Designing a minibinder against a DUF3783 protein

The target is a DUF3783 domain-containing protein from Eubacteriales, possibly a single domain of it.

Target sequence: MKETVLLYNFNDKDRLMKIRQALLPLGFRVKTVGREDYGKPLGTLAGVKGMEELTEADHSGDGLCSDFDDEMAVLAGLTSSQVDSFIRTLRKKGVGRIDYKAVLTSVNKDWDSVHLYHEIKKEHEAMTAADRENVSD

Starting binder: NKEKELLEKLRKLIKKLKKAKKEGSKKSKKKIREVYKEMRKLFKEMREAGIDPLDYFDIFSSQIMQQ

This is the structural model for those sequences.
Amino acid sequence: MKETVLLYNFNDKDRLMKIRQALLPLGFRVKTVGREDYGKPLGTLAGVKGMEELTEADHSGDGLCSDFDDEMAVLAGLTSSQVDSFIRTLRKKGVGRIDYKAVLTSVNKDWDSVHLYHEIKKEHEAMTAADRENVSD
Amino acid sequence: NKEKELLEKLRKLIKKLKKAKKEGSKKSKKKIREVYKEMRKLFKEMREAGIDPLDYFDIFSSQIMQQ
């Protein structure tokens, strides 16, 4: 599969252009994901071989939350060094941190975007809350 | 070299965290709290070395999120 970066809710056109320009030399396919595609499997959106035609995903949340507004990036088909290049290049170009990031895996390729987002956010918020615990003491 | 060392420590702590959460025992809650304490210390070390741990946490967590 082609190395792919899925981008969600990058509504600031200047920020999106800056990200696309920063990633261009790395040779990744950059694809924006619209809300109409949130129900499709992540593997389908990323171009995983054998998933090109799938329209329904595994979704453990039963669609109770069908939407989200936060920026998210999903990295598919990248090696560990390419993931590092993604992070370093955005930092070098002065792109502000993308708060929710994930890699596509053999497990989550079958999930939809909403399911992945909630799993990432849950872990991220637990970590950031734990990181701030020291301040209250 | 320092950066590689710190990122490897982060991966190990995230694995330890996921293992503790998977166990789901009465003791796992205490283990989880202790891992978060270690994580806070590591985050401080990473920031002092010029590394933003939040650039990597979600990526590493998603790589280990197979259960």
């Amino acid at each position: 599969m082609k190395e792919t970066v899925l981008l969600y809710n990058f509504n600031d056109k200047d920020r999106l252009m800056k990200i696309r320009q920063a990633l261009l030399p790395l040779g990744f396919r950059v694809k924006t994901v619209g809300r109409e595609d949130y129900g499709k499997p992540l593997g389908t959106l990323a171009g995983v071989k054998g998933m090109e035609e799938l329209t329904e995903a595994d979704h453990s949340g039963d669609g109770l939350c069908s939407d989200f507004d936060d920026e998210m990036a999903v990295l598919a088909g990248l090696t560990s060094s390419q993931v590092d290049s993604f992070i370093r290049t955005l930092r070098k170009k002065g792109v502000g941190r993308i708060d929710y990031k994930a890699v596509l895996t053999s497990v989550n390729k079958d999930w939809d975007s909403v399911h992945l987002y909630h799993e990432i956010k849950k872990e991220h918020e637990a970590m950031t809350a734990a990181d701030r615990e020291n301040v209250s003491d | 070299n320092k950066e590689k060392e710190l990122l490897e420590k982060l991966r190990k702590l995230i694995k330890k965290l996921k293992k503790a959460k998977k166990e789901g025992s009465k003791k796992s809650k205490k283990k989880i709290r202790e891992v978060y304490k270690e994580m806070r210390k590591l985050f401080k070390e990473m920031r002092e070395a010029g590394i933003d741990p939040l650039d990597y946490f979600d990526i590493f967590s998603s790589q280990i999120m197979q259960q």

All structures and effects described here come from computer models, and none has been checked by experiment.

What happens if the binder takes Lys21Leu and Arg40Pro? Lys21, in its first helix, forms a salt bridge with target Glu123. Arg40, in its second, touches target Ala130 and Asp131 and hydrogen-bonds to the Ala130 backbone.

Prediction: Affinity is expected to stay about the same, so the starting binder remains the working design. Leu21 loses touch with the target, while Pro40 rests against target Asp131 and Asn134. Neither original polar bond seems essential.

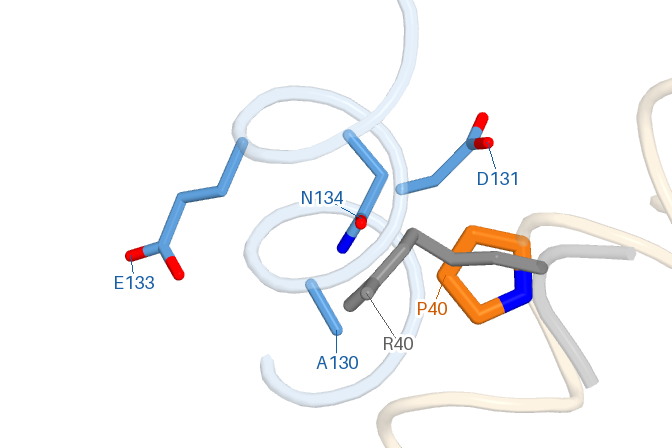
Arg40Pro beside target Ala130, Asp131 and Asn134, with the old side chain gray, the new one orange and target residues blue. Dashes in these pictures mark polar contacts in a single prediction; the description keeps to bonds found in a majority of the models.

How about Glu3Arg with Leu54Tyr? Binder Glu3 pairs with target Arg88 but lies near the like-charged Asp84. Leu54, in the third helix, leans on target Arg97 and Thr128.

Prediction: This variant is expected to enhance affinity and becomes the working design. Arg3 bridges to target Asp84 and lies against Arg88 despite their shared charge. Tyr54 keeps leucine's contacts, adds target Met127 and hydrogen-bonds to Asp131. A ring tipped with a hydroxyl plausibly suits this partly polar surface, though either mutation could explain the gain.

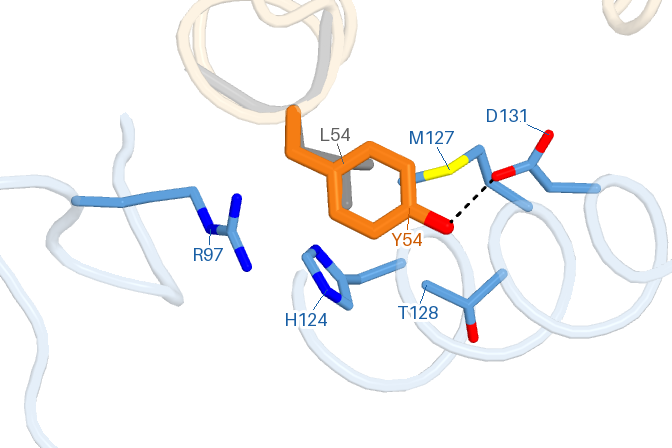
Leu54Tyr among target Arg97, Met127, Thr128 and Asp131.

Can histidine serve in Arg40His and Phe57His? Binder Arg40 contacts target Ala130 and Asp131, and Phe57, in the third helix, covers target Glu123 and Met127.

Prediction: Little change in affinity is expected, and the working design stands. His40 hydrogen-bonds to target Asp131 and reaches Asn134 and Val135, while His57 retains only Met127. Gains and losses may cancel.

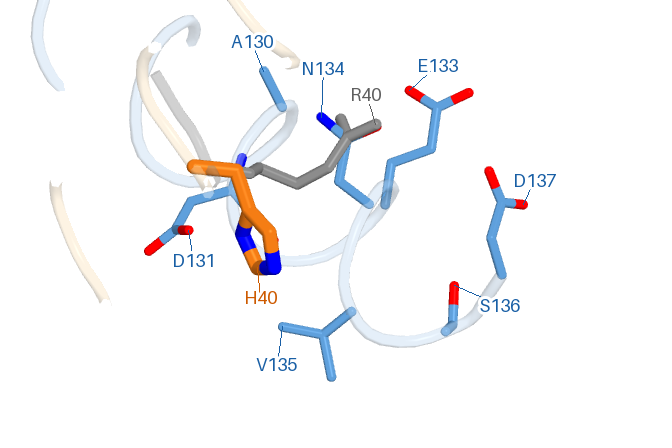
Arg40His near target Ala130, Asp131, Asn134 and Val135.

What follows from Arg3Glu plus Ser62Thr? Binder Arg3 pairs with target Asp84. Ser62 sits against target Ala102 and hydrogen-bonds to the Val103 backbone in a strand.

Prediction: The pair is expected to reduce affinity and is dropped. Thr62 reproduces serine's contacts, while Glu3 trades target Asp84 for Arg88. The reversed charge is the likelier cause, though threonine's extra methyl could contribute.

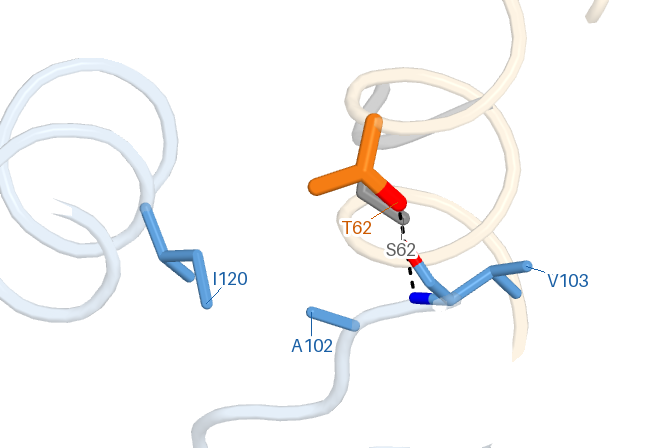
Ser62Thr beside target Ala102 and Val103.

What do Arg3Asn and Tyr56Asn do? Both binder residues engage target Asp84, Arg3 by a salt bridge and Tyr56 by a hydrogen bond; Tyr56 also lies against target Ile87.

Prediction: Lower affinity is expected, and neither is kept. Asn3 has no lasting contact, and Asn56 only grazes target Ile87. Asparagine is probably too short to reach Asp84 from either position.

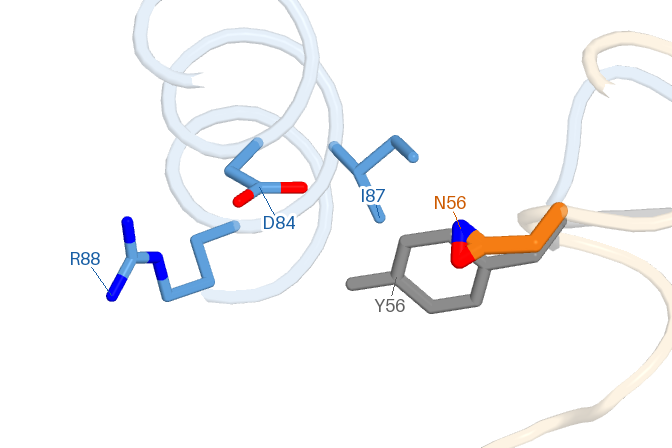
Tyr56Asn facing target Asp84 and Ile87.

In the binder's second helix, what comes of Tyr36Met and Lys37Arg? Tyr36 rests on target Ala126 and Ala130, and Lys37 pairs with target Asp137.

Prediction: These mutations are expected to reduce affinity and are discarded. Met36 shifts to target Met127, and Arg37 loses the salt bridge despite keeping its charge. A broad ring may cover the small alanines better than a flexible chain does.

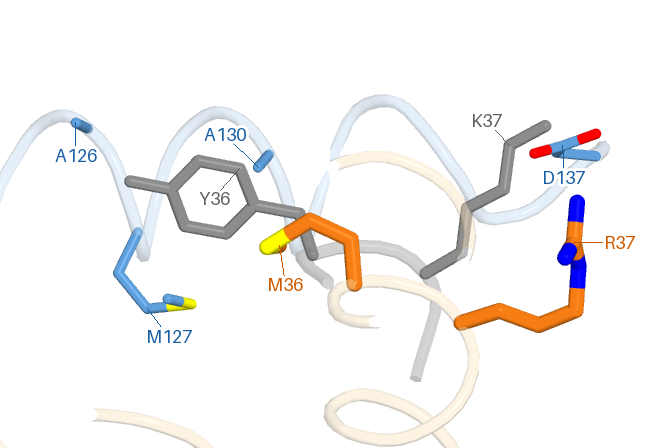
Tyr36Met and Lys37Arg with target Ala126, Met127, Ala130 and Asp137.

Do Lys18Met and Gln66Gly matter? Binder Lys18, in the first helix, now only brushes target Glu123, and Gln66, near the chain's end, has no stable contact.

Prediction: Together they are expected to enhance affinity, giving a new working design. Met18 settles against target Glu123, and Gly66 skims the target loop around Thr105. Binder Asp58 also gains a hydrogen bond to the target's Lys101 backbone. Methionine may pack against glutamate's carbon stem, and glycine may let the helix end relax, but their shares cannot be separated.

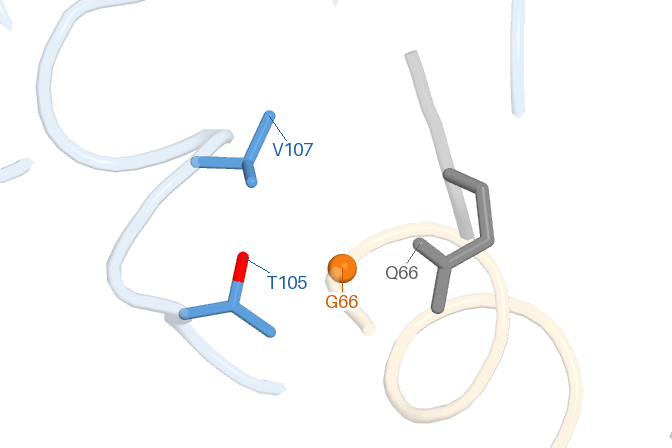
Gln66Gly near target Thr105 and Val107, with the old binder laid onto the new pose.

What about the more hydrophobic Ser61Met and Ile64Phe? In the binder's third helix, Ser61 grazes target Glu123 and Ile64 makes no consistent contact.

Prediction: Affinity is expected to hold level, and the working design stays. Met61 reaches target Ile120 and Glu123, but Phe64 finds no partner, and binder Gln63 slips off target Val103. Added bulk evidently brings no net benefit.

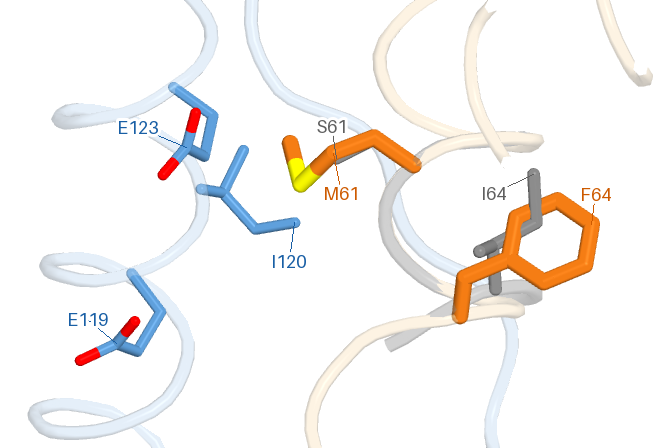
Ser61Met and Ile64Phe with target Glu119, Ile120 and Glu123.

How does the binder respond to Asn1Ser and Gln63Arg? Its terminal Asn1 has no regular target partner, while Gln63 touches target Val103.

Prediction: No real shift in affinity is expected, so neither carries forward. Ser1 remains unengaged, and Arg63 still touches target Val103, presumably through the carbon stem that both side chains offer.

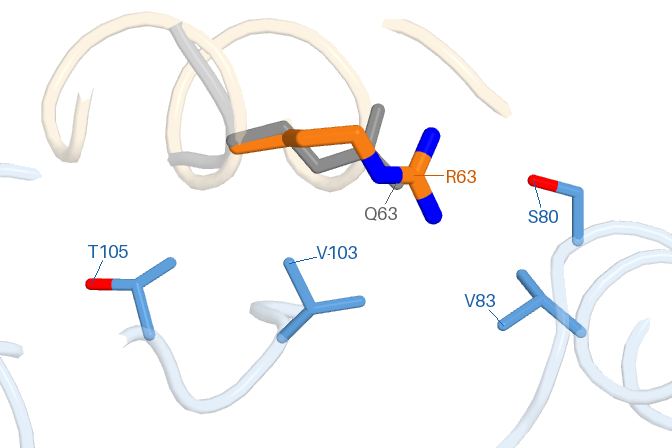
Gln63Arg near target Val83, Val103 and Thr105.

What if leucine comes in twice, as Phe57Leu and Gln63Leu? Binder Phe57 contacts target Glu123 and Met127, and Gln63 contacts target Val103.

Prediction: The variant is expected to match the working design in affinity and is not adopted. Leu57 keeps target Met127, and Leu63 keeps Val103. Binder Ile14, Leu17 and Tyr36 meet Met127 as Phe43 and Tyr54 leave it, perhaps preserving its hydrophobic cover.

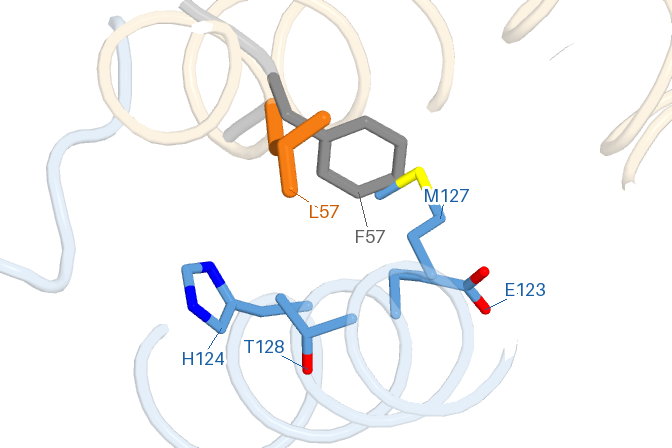
Phe57Leu beside target Glu123 and Met127.

Where do Asp58Gly and Ser61Met lead? Binder Asp58 nestles among target Lys101, Ile120 and His124, hydrogen-bonding to His124 and the Lys101 backbone. Ser61 just reaches target Glu123.

Prediction: Affinity is expected to be essentially unchanged, leaving the working design in place. Gly58 gives up both hydrogen bonds, while Met61 meets target Glu123. The backbone of binder Asp55 now bonds to target Lys101, which may compensate.

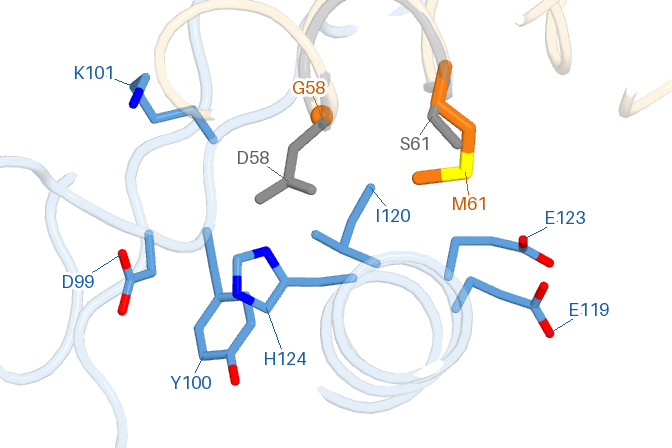
Asp58Gly and Ser61Met among target Lys101, Ile120, Glu123 and His124.

And Asp58Glu with Ser61Asp? Again, binder Asp58 starts out bonded to target Lys101 and His124, with Ser61 close to target Glu123.

Prediction: A reduction in affinity is expected, and the variant is set aside. Glu58 keeps target Ile120 and His124 but loses Lys101, and Asp61 puts negative charge beside Glu123. Repulsion, a poorer fit of the longer glutamate, or both could be responsible.

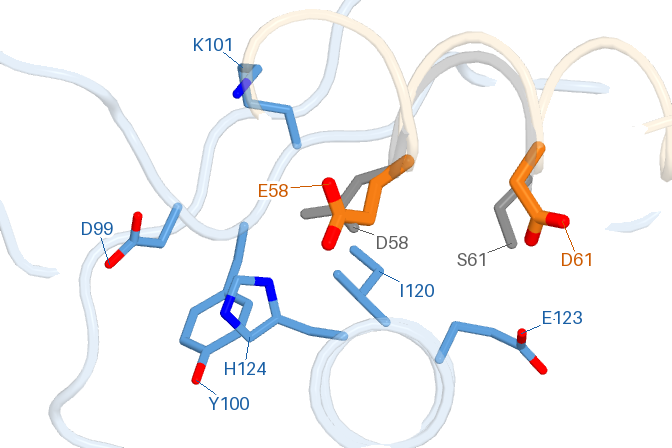
Asp58Glu and Ser61Asp with target Lys101, Ile120, Glu123 and His124.

What is the effect of Phe43Ile and Asp55Ala? Binder Phe43, in the second helix, lies on target Met127 and Asp131. Asp55 touches target Ile87 and pairs with Arg91.

Prediction: This combination is expected to reduce affinity sharply and is rejected. Ile43 keeps the same partners, whereas Ala55 has only a backbone hydrogen bond to target Lys101. Binder Asp52 also loses its salt bridge to target Arg91. Leaving that arginine without its acidic partners is a likely cost, although losing the ring at 43 may matter too.

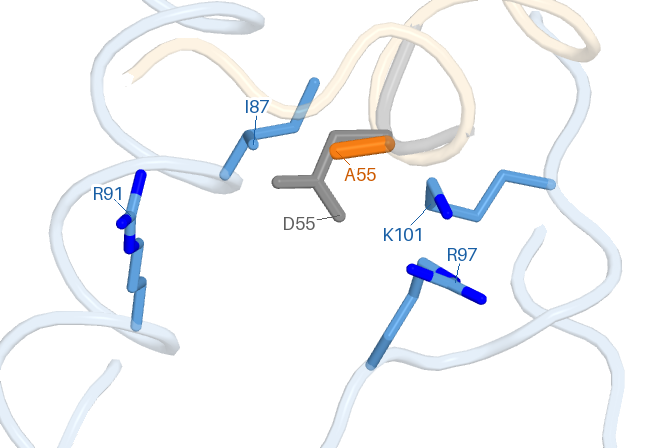
Asp55Ala near target Ile87, Arg91, Arg97 and Lys101.

How do Arg3Gln and Asp58Tyr fare? Binder Arg3 bridges to target Asp84, and Asp58 sits between target Lys101, Ile120 and His124.

Prediction: A large drop in affinity is expected, so the working design is retained. Gln3 hardly reaches target Asp84 or Arg88. Tyr58 keeps the His124 bond and adds Glu123 but leaves Lys101. The missing salt bridge and a bulky ring at 58 may both hurt.

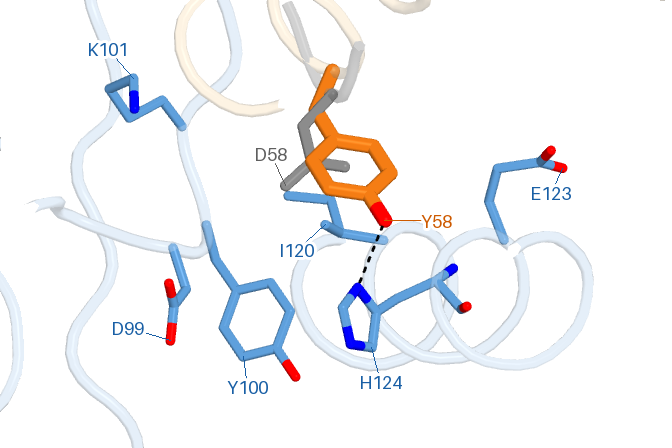
Asp58Tyr among target Lys101, Ile120, Glu123 and His124.

What results from Phe57Tyr and Asp58Gly? Binder Phe57 spans target Glu123 and Met127, while Asp58 hydrogen-bonds to target Lys101 and His124.

Prediction: Expected affinity scarcely moves, and neither mutation is taken up. Tyr57 adds a hydrogen bond to target Glu123. Gly58 makes only faint contact, but binder Asp55 again picks up target Lys101. The bonds made by Asp58 appear replaceable.

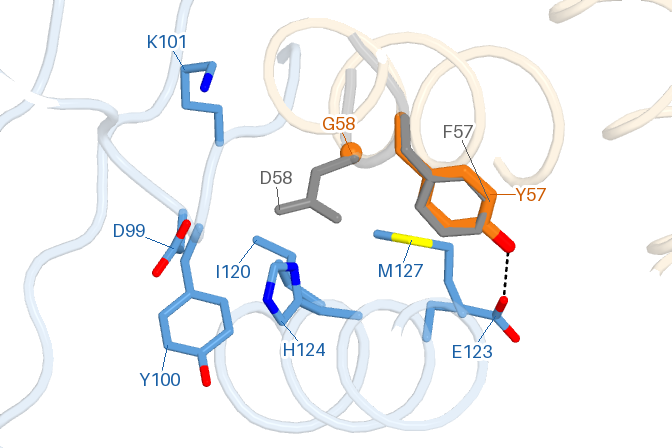
Phe57Tyr and Asp58Gly with target Lys101, Glu123, His124 and Met127.

Does anything change with Met18Gln and Tyr36Phe? Binder Met18 lies against target Glu123, and Tyr36 against target Ala126 and Ala130.

Prediction: The variant is expected to reduce affinity and goes no further. Gln18 disengages, while Phe36 keeps both alanines and adds target Met127. The contacts leave the loss poorly explained, since other variants give up the contact at 18 without penalty.

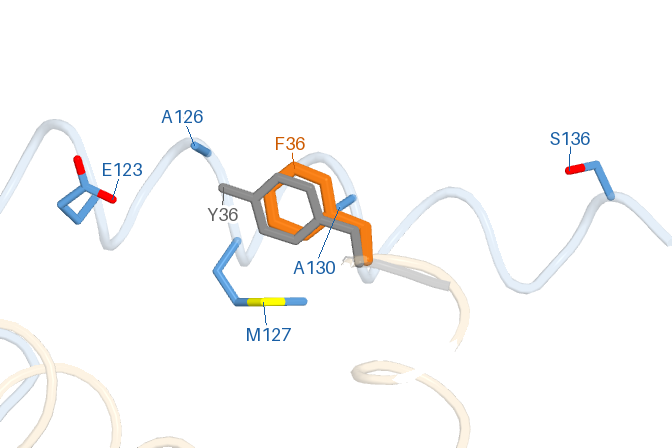
Tyr36Phe beside target Ala126, Met127 and Ala130.

What should we make of Phe57Val and Asp58Arg? Binder Phe57 covers target Glu123 and Met127, next to Asp58, which engages target Lys101, Ile120 and His124.

Prediction: Much lower affinity is expected, and both are abandoned. Val57 scarcely reaches target Met127, which histidine, leucine and tyrosine all contact. Arg58 keeps target Ile120 and His124 but loses Lys101. Valine may be too small, and arginine too long or too positive near that lysine.

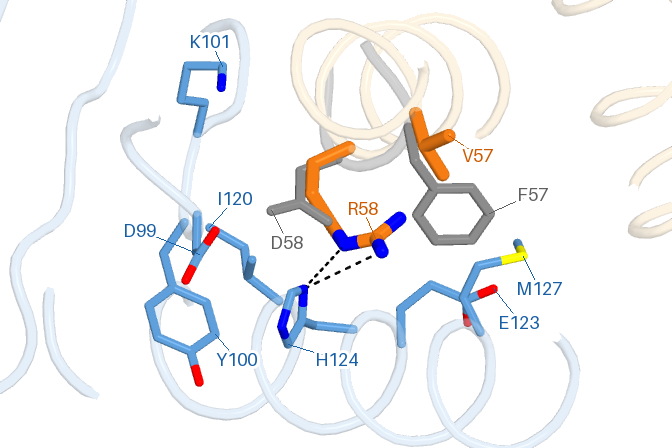
Phe57Val and Asp58Arg among target Lys101, Ile120, His124 and Met127.

What do Asp58Ile and Gly66His bring? Binder Asp58 bonds to target Lys101 and His124, and Gly66 lightly touches target Thr105, Ser106 and Val107.

Prediction: Affinity is expected to remain similar, and the working design is unchanged. Ile58 lies against target Ile120, Glu123 and His124 without hydrogen bonds. His66 bonds to target Thr105 and Asn108 and touches Trp111. These new contacts may offset those lost.

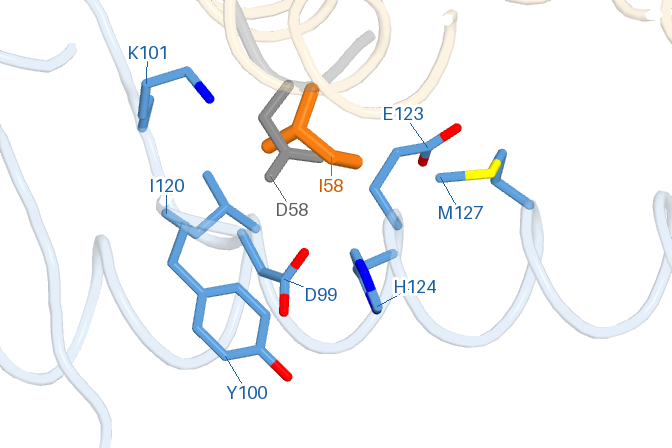
Asp58Ile near target Lys101, Ile120, Glu123 and His124.

The best design overall carries Glu3Arg, Lys18Met, Leu54Tyr and Gln66Gly. Its interface is confidently modelled, and it is expected to enhance affinity greatly over the starting binder.

Final binder: NKRKELLEKLRKLIKKLMKAKKEGSKKSKKKIREVYKEMRKLFKEMREAGIDPYDYFDIFSSQIMGQ

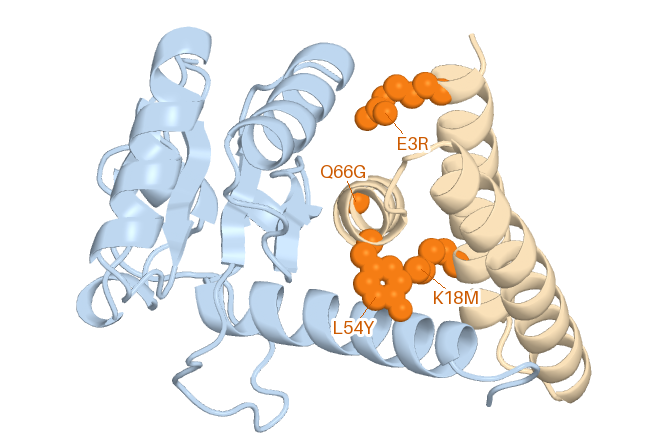
The final complex, with the target pale blue, the binder pale orange and side chains that differ from the start as orange spheres.

So what does this target want from a binder? Because mutations come in pairs, each preference is an inference. The predictions favor arginine at binder position 3 and tyrosine at 56 to engage target Asp84, and acidic residues at 52 and 55 facing target Arg91. Along the target helix from Glu123 to Asp131, they favor tyrosines at 36 and 54, phenylalanine at 43, a ring or leucine at 57, and perhaps methionine at 18. Binder Ile59 and Ser62 hold the target strand around Val103, though neither is shown to be essential.

Binder positions 40, 63 and 66 appear tolerant, and 58 accepts aspartate, glycine or isoleucine in the pairings tried. The predictions argue against giving up Arg3, shrinking 55 or 56, valine at 57, longer side chains such as glutamate, tyrosine or arginine at 58, and an acid at 61 beside target Glu123.